A binder for this site on the DUF91 domain-containing protein of a Candidatus Woesearchaeota archaeon has to meet two kinds of chemistry at once. Hydrophobic strand residues and helical tyrosines offer surface to bury, but nearby aspartates and lysines are costly to strip of water without a polar partner. The binder here is a nanobody (VHH). All structures and binding effects described below are predicted by computation, not measured.

Target sequence: MYVEELSSIIEDEYDFVLRNIPIYSKRNRLVGEIDLMGIKDDKIDVYEVKCSHRIVKAQKQLKKIKKYYKDKVRNTFFFCGESGALLSV

Starting nanobody sequence: QVQLVESGGGLVQPGGSLRLSCVDSRSILSVGENNWYRQAPGKERELVAALGIDGSTNYADSVKGRFTISRDNAKNTVYLQMRDLKPEDTAVYYCNLRFGGSRDNGPWGQGTQVTVSS

In silico complex, binder last:
Amino acid sequence: MYVEELSSIIEDEYDFVLRNIPIYSKRNRLVGEIDLMGIKDDKIDVYEVKCSHRIVKAQKQLKKIKKYYKDKVRNTFFFCGESGALLSV
Amino acid sequence: QVQLVESGGGLVQPGGSLRLSCVDSRSILSVGENNWYRQAPGKERELVAALGIDGSTNYADSVKGRFTISRDNAKNTVYLQMRDLKPEDTAVYYCNLRFGGSRDNGPWGQGTQVTVSS
């Protein structure tokens, strides 16, 4: 899992970094899971970490996360652990 | 890394009021659920009040109508206003953040003692 590697790369940019955060609807249904979240200045950056190229699935999950956090989401990223690429999405 | 600091506890007579404060110098309170817990000697820690990221509130039945949770984002402070205090409210009160649906994934404060006694 590349989440630990990414966390150590970015942690100095945030006041608080969290991993593997489930997000539930008001009806207590799981709507997504955040691989890595960085918190700074009353905002969050959301990172999806994949070993493969499942960008469409990641984008769908990120839409659900944005619905939960709304205007608190600053940036959303996709990290490809195999290449080390970090893409704004 | 943990920067939550509670204050405002003390000794108060039954029927009295106190306002607890929970401060974090980092601007993180508004992106999590803000919670107040309490723990009396020999008892389990219990949730007293919660303030969701959408502004919704939830209270333990034992404190409904007497306690109010609120947040002032400009001051990075969450409050617990306690009114009509009773001896059974005596406990150490802790503030906590929770992010998403996970338990115990965010910071805690060190606690502030509230004692209700004549």
């Amino acid at each position: 899992m590349y989440v630990e590697e990414l966390s150590s790369i970015i942690e100095d940019e945030y006041d608080f970094v969290l991993r593997n955060i489930p997000i539930y609807s008001k009806r207590n249904r799981l709507v997504g899971e955040i691989d890595l979240m960085g918190i700074k200045d009353d905002k969050i950056d959301v990172y999806e970490v994949k070993c493969s190229h499942r960008i469409v699935k990641a984008q769908k999950q990120l839409k659900k996360i944005k619905k939960y956090y709304k205007d608190k989401v600053r940036n959303t990223f996709f990290f490809c652990g195999e290449s080390g690429a970090l893409l704004s999405v | 890394q943990v920067q939550l600091v509670e204050s405002g506890g003390g000794l108060v007579q039954p029927g009295g009021s106190l306002r607890l404060s929970c401060v974090d110098s980092r601007s993180i309170l508004s992106v999590g659920e803000n919670n107040w817990y309490r723990q009396a000697p020999g008892k389990e820690r219990e949730l007293v009040a919660a303030l969701g990221i959408d502004g919704s509130t939830n209270y333990a039945d034992s404190v409904k109508g007497r306690f109010t949770i609120s947040r002032d984002n400009a001051k990075n402070t969450v409050y617990l206003q306690m009114r009509d205090l009773k001896p059974e409210d005596t406990a150490v009160y802790y503030c906590n953040l929770r992010f998403g649906g996970s338990r115990d994934n965010g910071p805690w404060g060190q606690g502030t003692q509230v004692t209700v006694s004549s």

Residues are numbered sequentially along each chain, not by an antibody scheme. Every swap is in the nanobody, and each mutant is made from, and compared with, the best design so far.

## Mutant 1: position 31

The swap V to F at position 31, in CDR1, is predicted to weaken binding greatly. The nanobody's V31 nestles among target I39, D42, K43, I44 and K72, whereas the mutant cannot be placed on the target with confidence. A site that closely surrounds valine probably has no room for a phenyl ring.

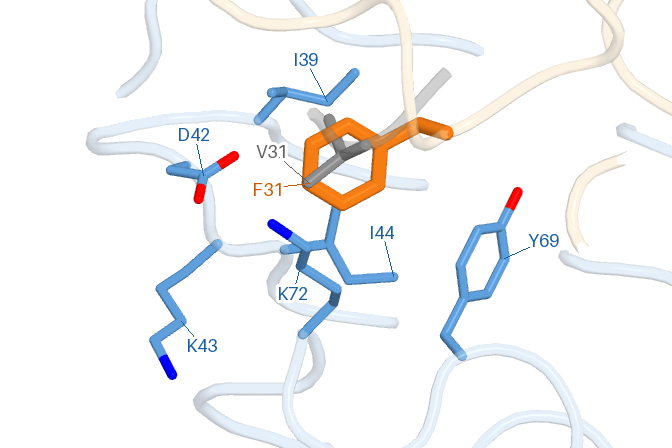
V to F at position 31 near target I39, D42, K43, I44 and K72, with the old side chain gray, the new one orange and target residues blue. Throughout, dashed lines are the polar contacts of just the one model drawn; some don't hold up in repeat predictions, and the text doesn't count them.

## Mutant 2: position 55

Changing G to E at position 55, in CDR2, leaves predicted binding essentially unchanged. Neither residue makes a lasting contact with the target, so the added charge presumably stays in solvent. The starting design is kept.

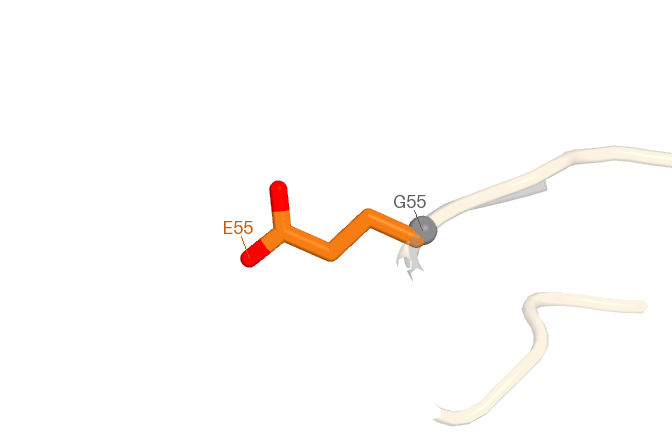
G to E at position 55, with no target residue close enough to be drawn.

## Mutant 3: positions 26, 30 and 99

With R to H at position 26, S to D at 30 and F to V at 99, the design is far inferior by the score. In CDR1, R26 lies against target D15, and S30 hydrogen-bonds to target D42 and K72. In CDR3, F99 covers target F16, L18, M37 and I39. The mutant has no reliable binding geometry. A smaller side chain on that hydrophobic patch and an acid beside target D42 are both plausible liabilities.

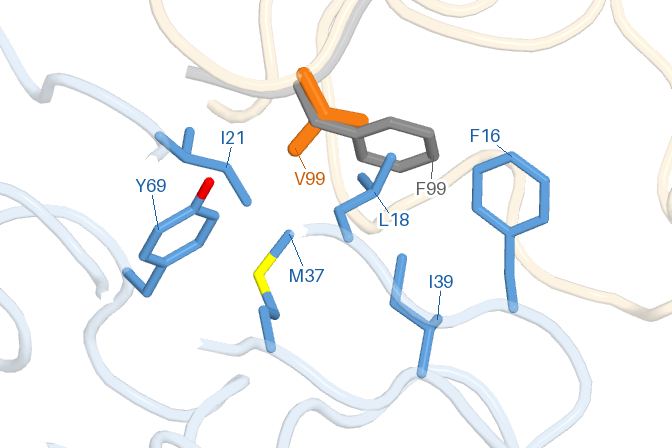
F to V at position 99, laid onto the earlier design's pose, near target F16, L18, M37 and I39.

## Mutant 4: position 27

S to E at position 27, in CDR1, is predicted to weaken binding. Like serine, the glutamate rests against target D41 and D42 and forms a main-chain hydrogen bond with the latter. It also brings a negative charge close to both aspartates, making repulsion the likely cost.

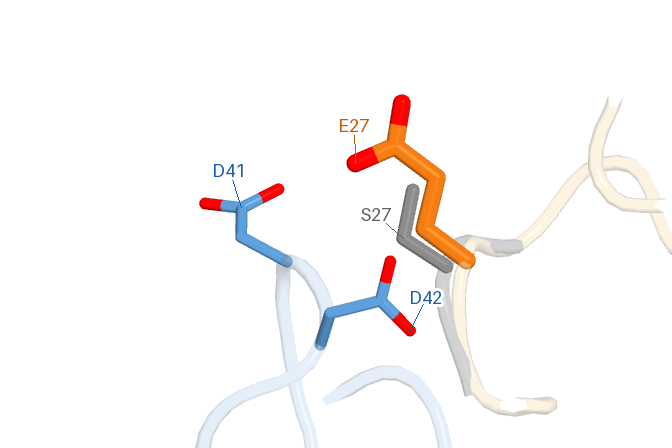
S to E at position 27 beside target D41 and D42.

## Mutant 5: positions 27, 53 and 99

Combining S to Y at position 27, I to Q at 53 and F to I at 99 sharply weakens predicted binding. The swaps add bulk beside target D41 and D42, make polar the CDR2 residue that leans on target Y68 and Y69, and take the aromatic ring off the hydrophobic patch. The model finds no convincing complex, and any of the three could contribute.

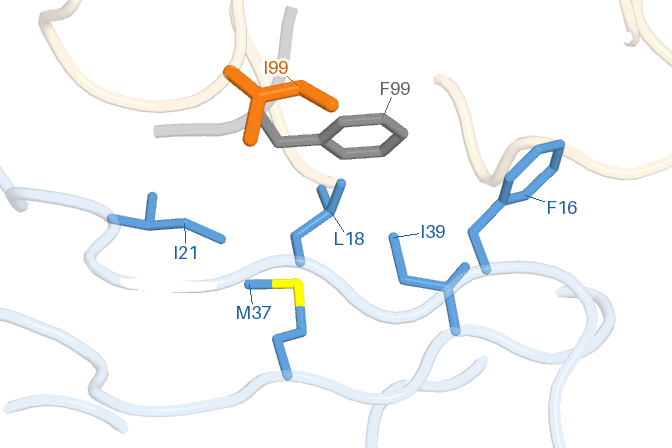
F to I at position 99 near target F16, L18, I21, M37 and I39.

## Mutant 6: position 99

On its own, F to V at position 99 is far inferior by the score. The phenyl ring spans target F16, L18, M37 and I39, and with valine in its place the nanobody no longer docks dependably. Valine is hydrophobic too, so the patch seems to need the ring's reach and broad face. This swap alone could account for the result of mutant 3.

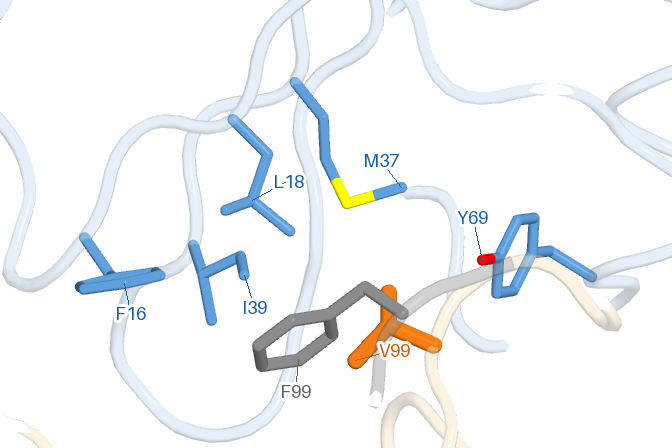
F to V at position 99 near target F16, L18, M37, I39 and Y69.

## Mutant 7: positions 30, 53 and 98

Together, S to Q at position 30, I to L at 53 and R to E at 98 are predicted to strengthen binding. Q30 keeps the hydrogen bonds to target D42 and K72, and its longer side chain also lies along that aspartate. L53 meets target Y68 and Y69 as isoleucine does, while position 98, in CDR3, has no persistent contact with either residue in place.

Elsewhere, nanobody E33 gains a hydrogen bond to target Y68, and the G100 backbone bonds to target Y24 and Y69. Nanobody S27 loses its packing against target D42, and G101 its main-chain bond to target P22. The loops appear to resettle, and no single swap can take the credit. All three are carried forward in the best design so far.

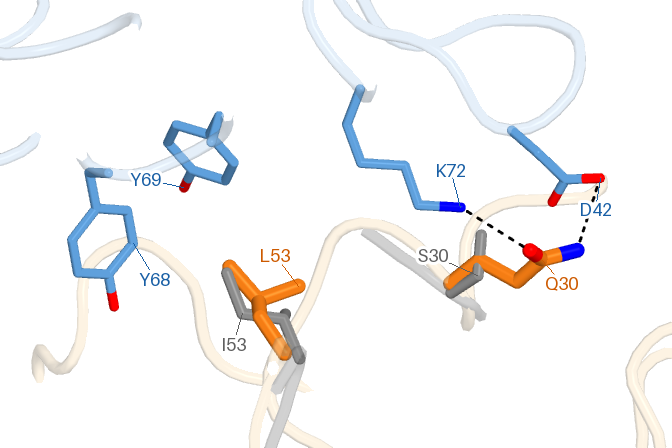
S to Q at position 30 and I to L at 53, with target D42, K72, Y68 and Y69.

## Mutant 8: positions 30, 31 and 101

A large drop in predicted binding follows Q to K at position 30, V to I at 31 and G to V at 101. Q30 bonds to both target D42 and K72, and a lysine might attract the first but repel the second. Isoleucine may crowd the site that holds V31, and valine may restrict CDR3 where the G101 backbone bonds to target Y68. With the mutant's placement uncertain, these remain conjectures.

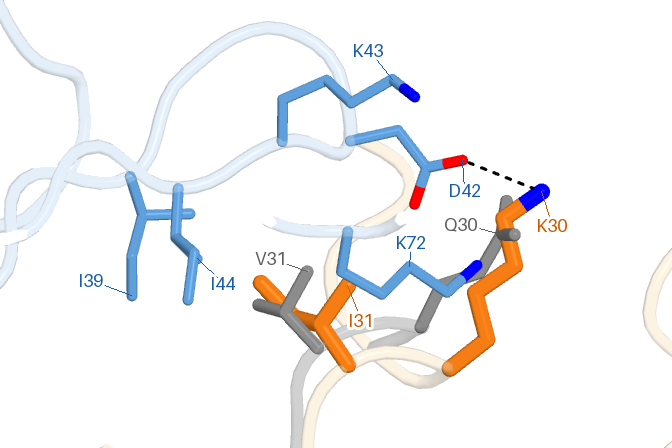
V to I at position 31 and Q to K at 30, near target I39, D42, I44 and K72.

## Mutant 9: positions 53 and 99

The pair L to K at position 53 and F to L at 99 is markedly inferior by the score. It replaces a nonpolar contact on target Y68 and Y69 with a charged side chain and again removes the ring from the hydrophobic patch. No trustworthy pose emerges, which fits a need for the ring, although the lysine may share the blame.

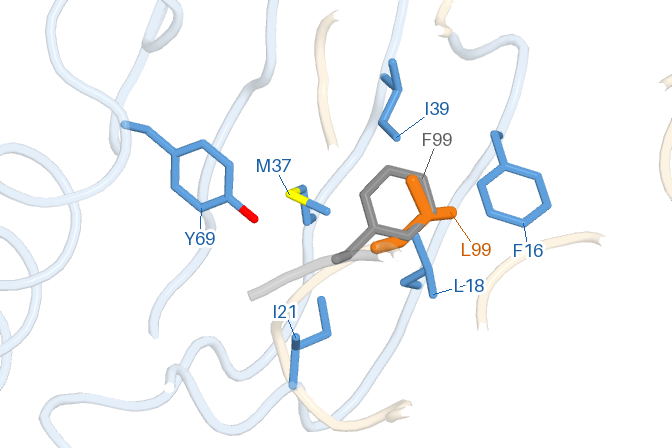
F to L at position 99, laid onto the earlier design's pose, near target F16, L18, M37 and I39.

## Mutant 10: positions 27, 99 and 100

S to R at position 27, F to M at 99 and G to R at 100 are predicted to weaken binding substantially. Arginine might be expected to suit target D41 and D42, but the mutant also gives up the ring at 99 and adds bulk where the G100 backbone bonds to target Y24 and Y69. The complex is too poorly defined to separate these effects.

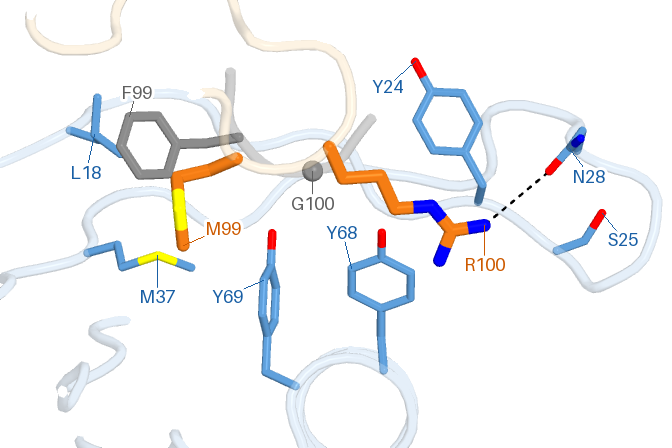
F to M at position 99 and G to R at 100, near target L18, Y24, M37, Y68 and Y69.

## Mutant 11: positions 27, 54 and 101

The mutant carrying S to E at position 27, D to I at 54 and G to S at 101 is much inferior by the score. It repeats the charge mismatch of mutant 4, removes the salt bridge between CDR2 residue D54 and target K26, and alters the glycine bonded to target Y68. It has no well-supported pose, perhaps because these costs add up.

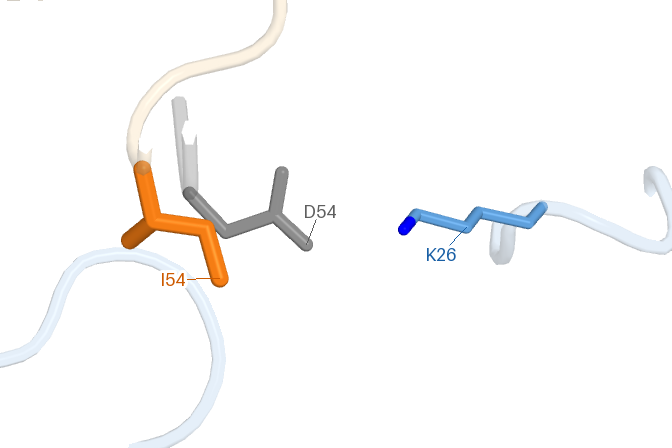
D to I at position 54, laid onto the earlier design's pose, beside target K26.

## Mutant 12: positions 28, 54 and 107

Predicted binding weakens severely with I to V at position 28, D to N at 54 and P to L at 107. The swaps shorten the CDR1 side chain touching target I39, neutralize the partner of target K26, and replace the rigid CDR3 proline resting on target F16. Each looks modest, yet together they leave no credible docked arrangement.

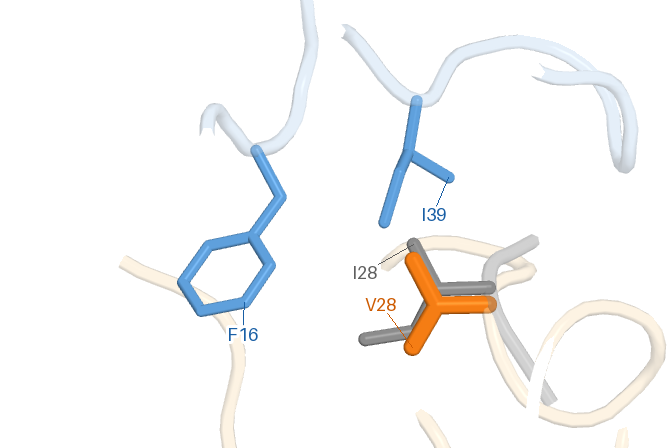
I to V at position 28 near target F16 and I39.

## Mutant 13: position 52

G to L at position 52, in CDR2, is superior by the score. Glycine makes no stable contact, leucine only grazes target K26, and the nanobody's G101 backbone loses its bond to target Y68. These contacts do not explain the gain, though leucine may help hold CDR2 in shape. The swap joins the best design so far.

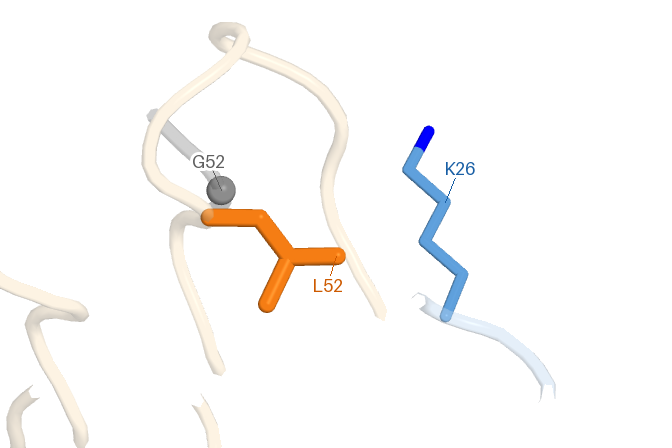
G to L at position 52 beside target K26.

## Mutant 14: positions 26, 31 and 54

Introducing R to S at position 26, V to P at 31 and D to W at 54 is predicted to weaken binding greatly. The swaps shorten the side chain against target D15, constrain the backbone beside target I39 and I44, and remove the charge paired with target K26. Any of these might explain why the nanobody's position becomes uncertain.

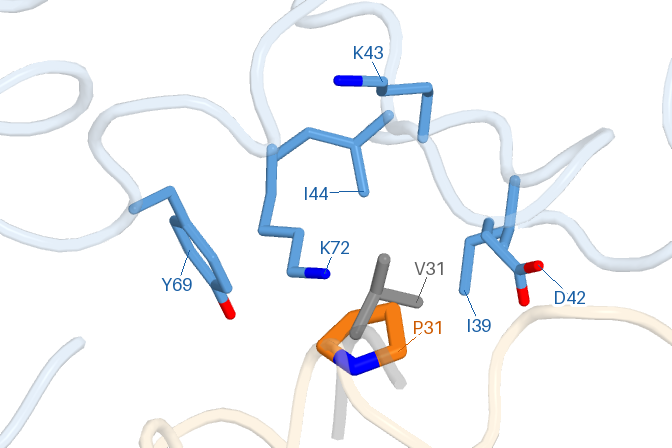
V to P at position 31, laid onto the earlier design's pose, near target I39, D42, I44 and K72.

## Mutant 15: positions 52 and 101

L to V at position 52 with G to R at 101 proves far inferior by the score. Valine loses the faint contact with target K26. Arginine only brushes target Y24 and Y68, as glycine does, along with target N28. The nanobody's I28 backbone gains a bond to target D42, but G100 loses its main-chain bond to target Y24, and N105 leaves target L18. The bulky arginine may be displacing CDR3, although its effect is not isolated.

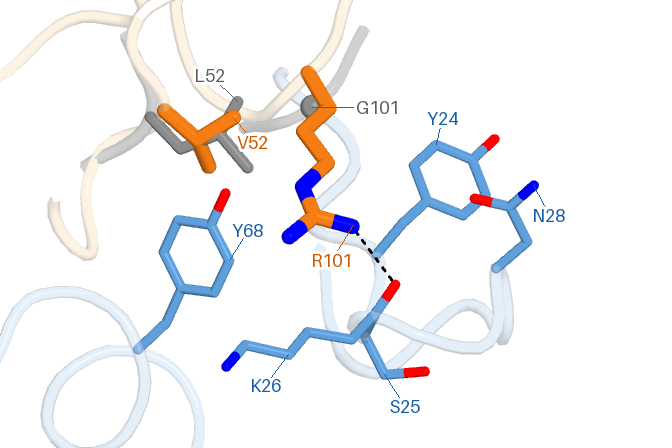
G to R at position 101 and L to V at 52, near target Y24, K26, N28 and Y68.

## Mutant 16: positions 26 and 33

The swaps R to K at position 26 and E to D at 33, both in CDR1, are predicted to strengthen binding. Lysine keeps the contact with target D15 and a complementary charge, while the shorter acid at 33 loses the hydrogen bond to target Y68. The backbones of nanobody I28, L29 and Q30 gain bonds to target D42. A better seating of CDR1 around that aspartate may outweigh the lost bond. Both swaps enter the best design so far.

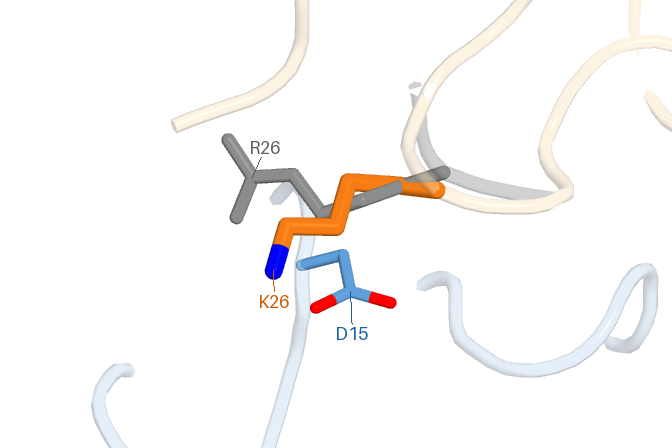
R to K at position 26 beside target D15.

## Mutant 17: positions 28, 99 and 102

With I to N at position 28, F to M at 99 and S to I at 102, predicted binding is much weaker. Nanobody N28 still meets target I39, touches target K40, and hydrogen-bonds to target D15 and the backbone of D41 and D42. In CDR3, I102 lies against target I21 and P22, where serine only skims the latter.

M99, however, keeps target L18 and M37 but loses F16 and I39. Nanobody L97 moves onto target F16, while V2 leaves target D15 and F16, and S27 leaves target D41. The new contacts apparently cannot make up for these losses, including poorer coverage of the hydrophobic patch.

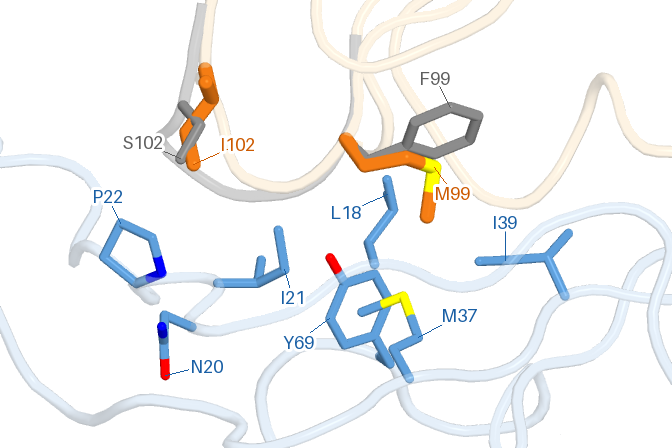
F to M at position 99 and S to I at 102, near target L18, I21, P22, M37 and I39.

## Mutant 18: positions 29 and 107

L to A at position 29 plus P to V at 107 is heavily inferior by the score. V107 still touches target F16, and nanobody I28 now does too. The backbone bonds from positions 28 and 29 to target D42 disappear, as do the contacts of nanobody V2 with target D15 and S27 with target D41. Leucine may support the shape of CDR1, or proline that of CDR3, but the pair does not distinguish these possibilities.

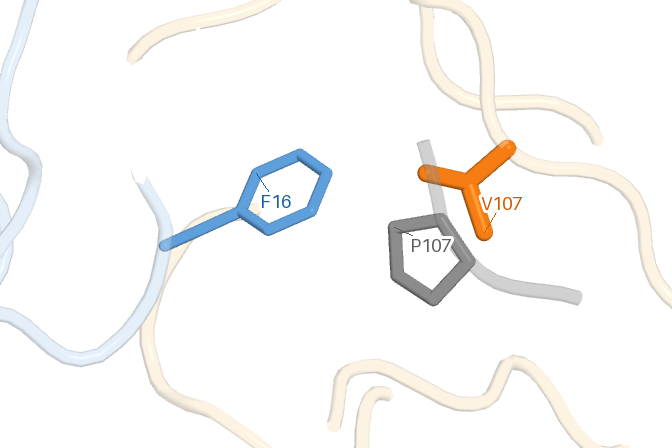
P to V at position 107 beside target F16.

## The final design and what the target favors

The best design overall is mutant 16, which also carries the swaps of mutants 7 and 13. It is far superior to the start by the score, and its interface is predicted with confidence.

Final nanobody sequence: QVQLVESGGGLVQPGGSLRLSCVDSKSILQVGDNNWYRQAPGKERELVAALLLDGSTNYADSVKGRFTISRDNAKNTVYLQMRDLKPEDTAVYYCNLEFGGSRDNGPWGQGTQVTVSS

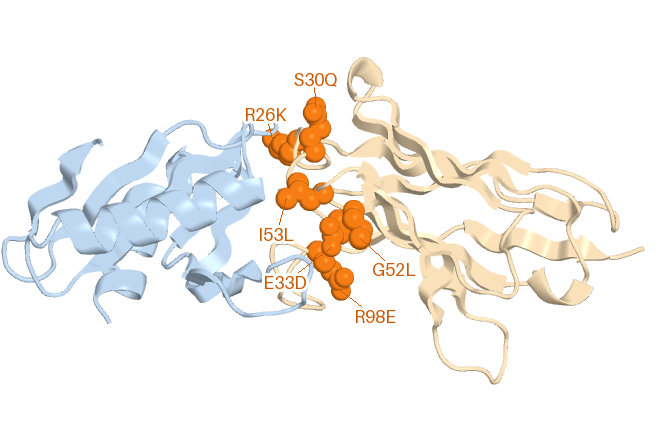
The whole final complex, with the target pale blue, the nanobody pale orange and side chains that differ from the start as orange spheres.

The predictions favor phenylalanine at nanobody position 99, spread across target F16, L18, M37 and I39 and flanked by nanobody V2, I28, N105 and P107. Every mutant lacking it fares much worse, though only valine is tested alone. Position 31 suits a compact hydrophobic residue such as valine, and position 53 accepts leucine or isoleucine against the target's tyrosines.

At the acidic loop, the favored arrangement has CDR1 backbone from positions 27 to 30 bonding to target D42. It includes a small neutral residue at 27, a neutral hydrogen-bonding one at 30 that also reaches target K72, and a basic one at 26 beside target D15. Leucine at 52 helps for reasons the contacts leave unclear. Glycines at 100 and 101, which bond through their backbone to target Y69 and P22, seem best kept, as does aspartate at 54, although all three are swapped only in combinations and the salt bridge from 54 is not among the final contacts.

The clearest things to avoid, by these predictions, are a small side chain at 99, an aromatic ring at 31 and a negative charge at 27.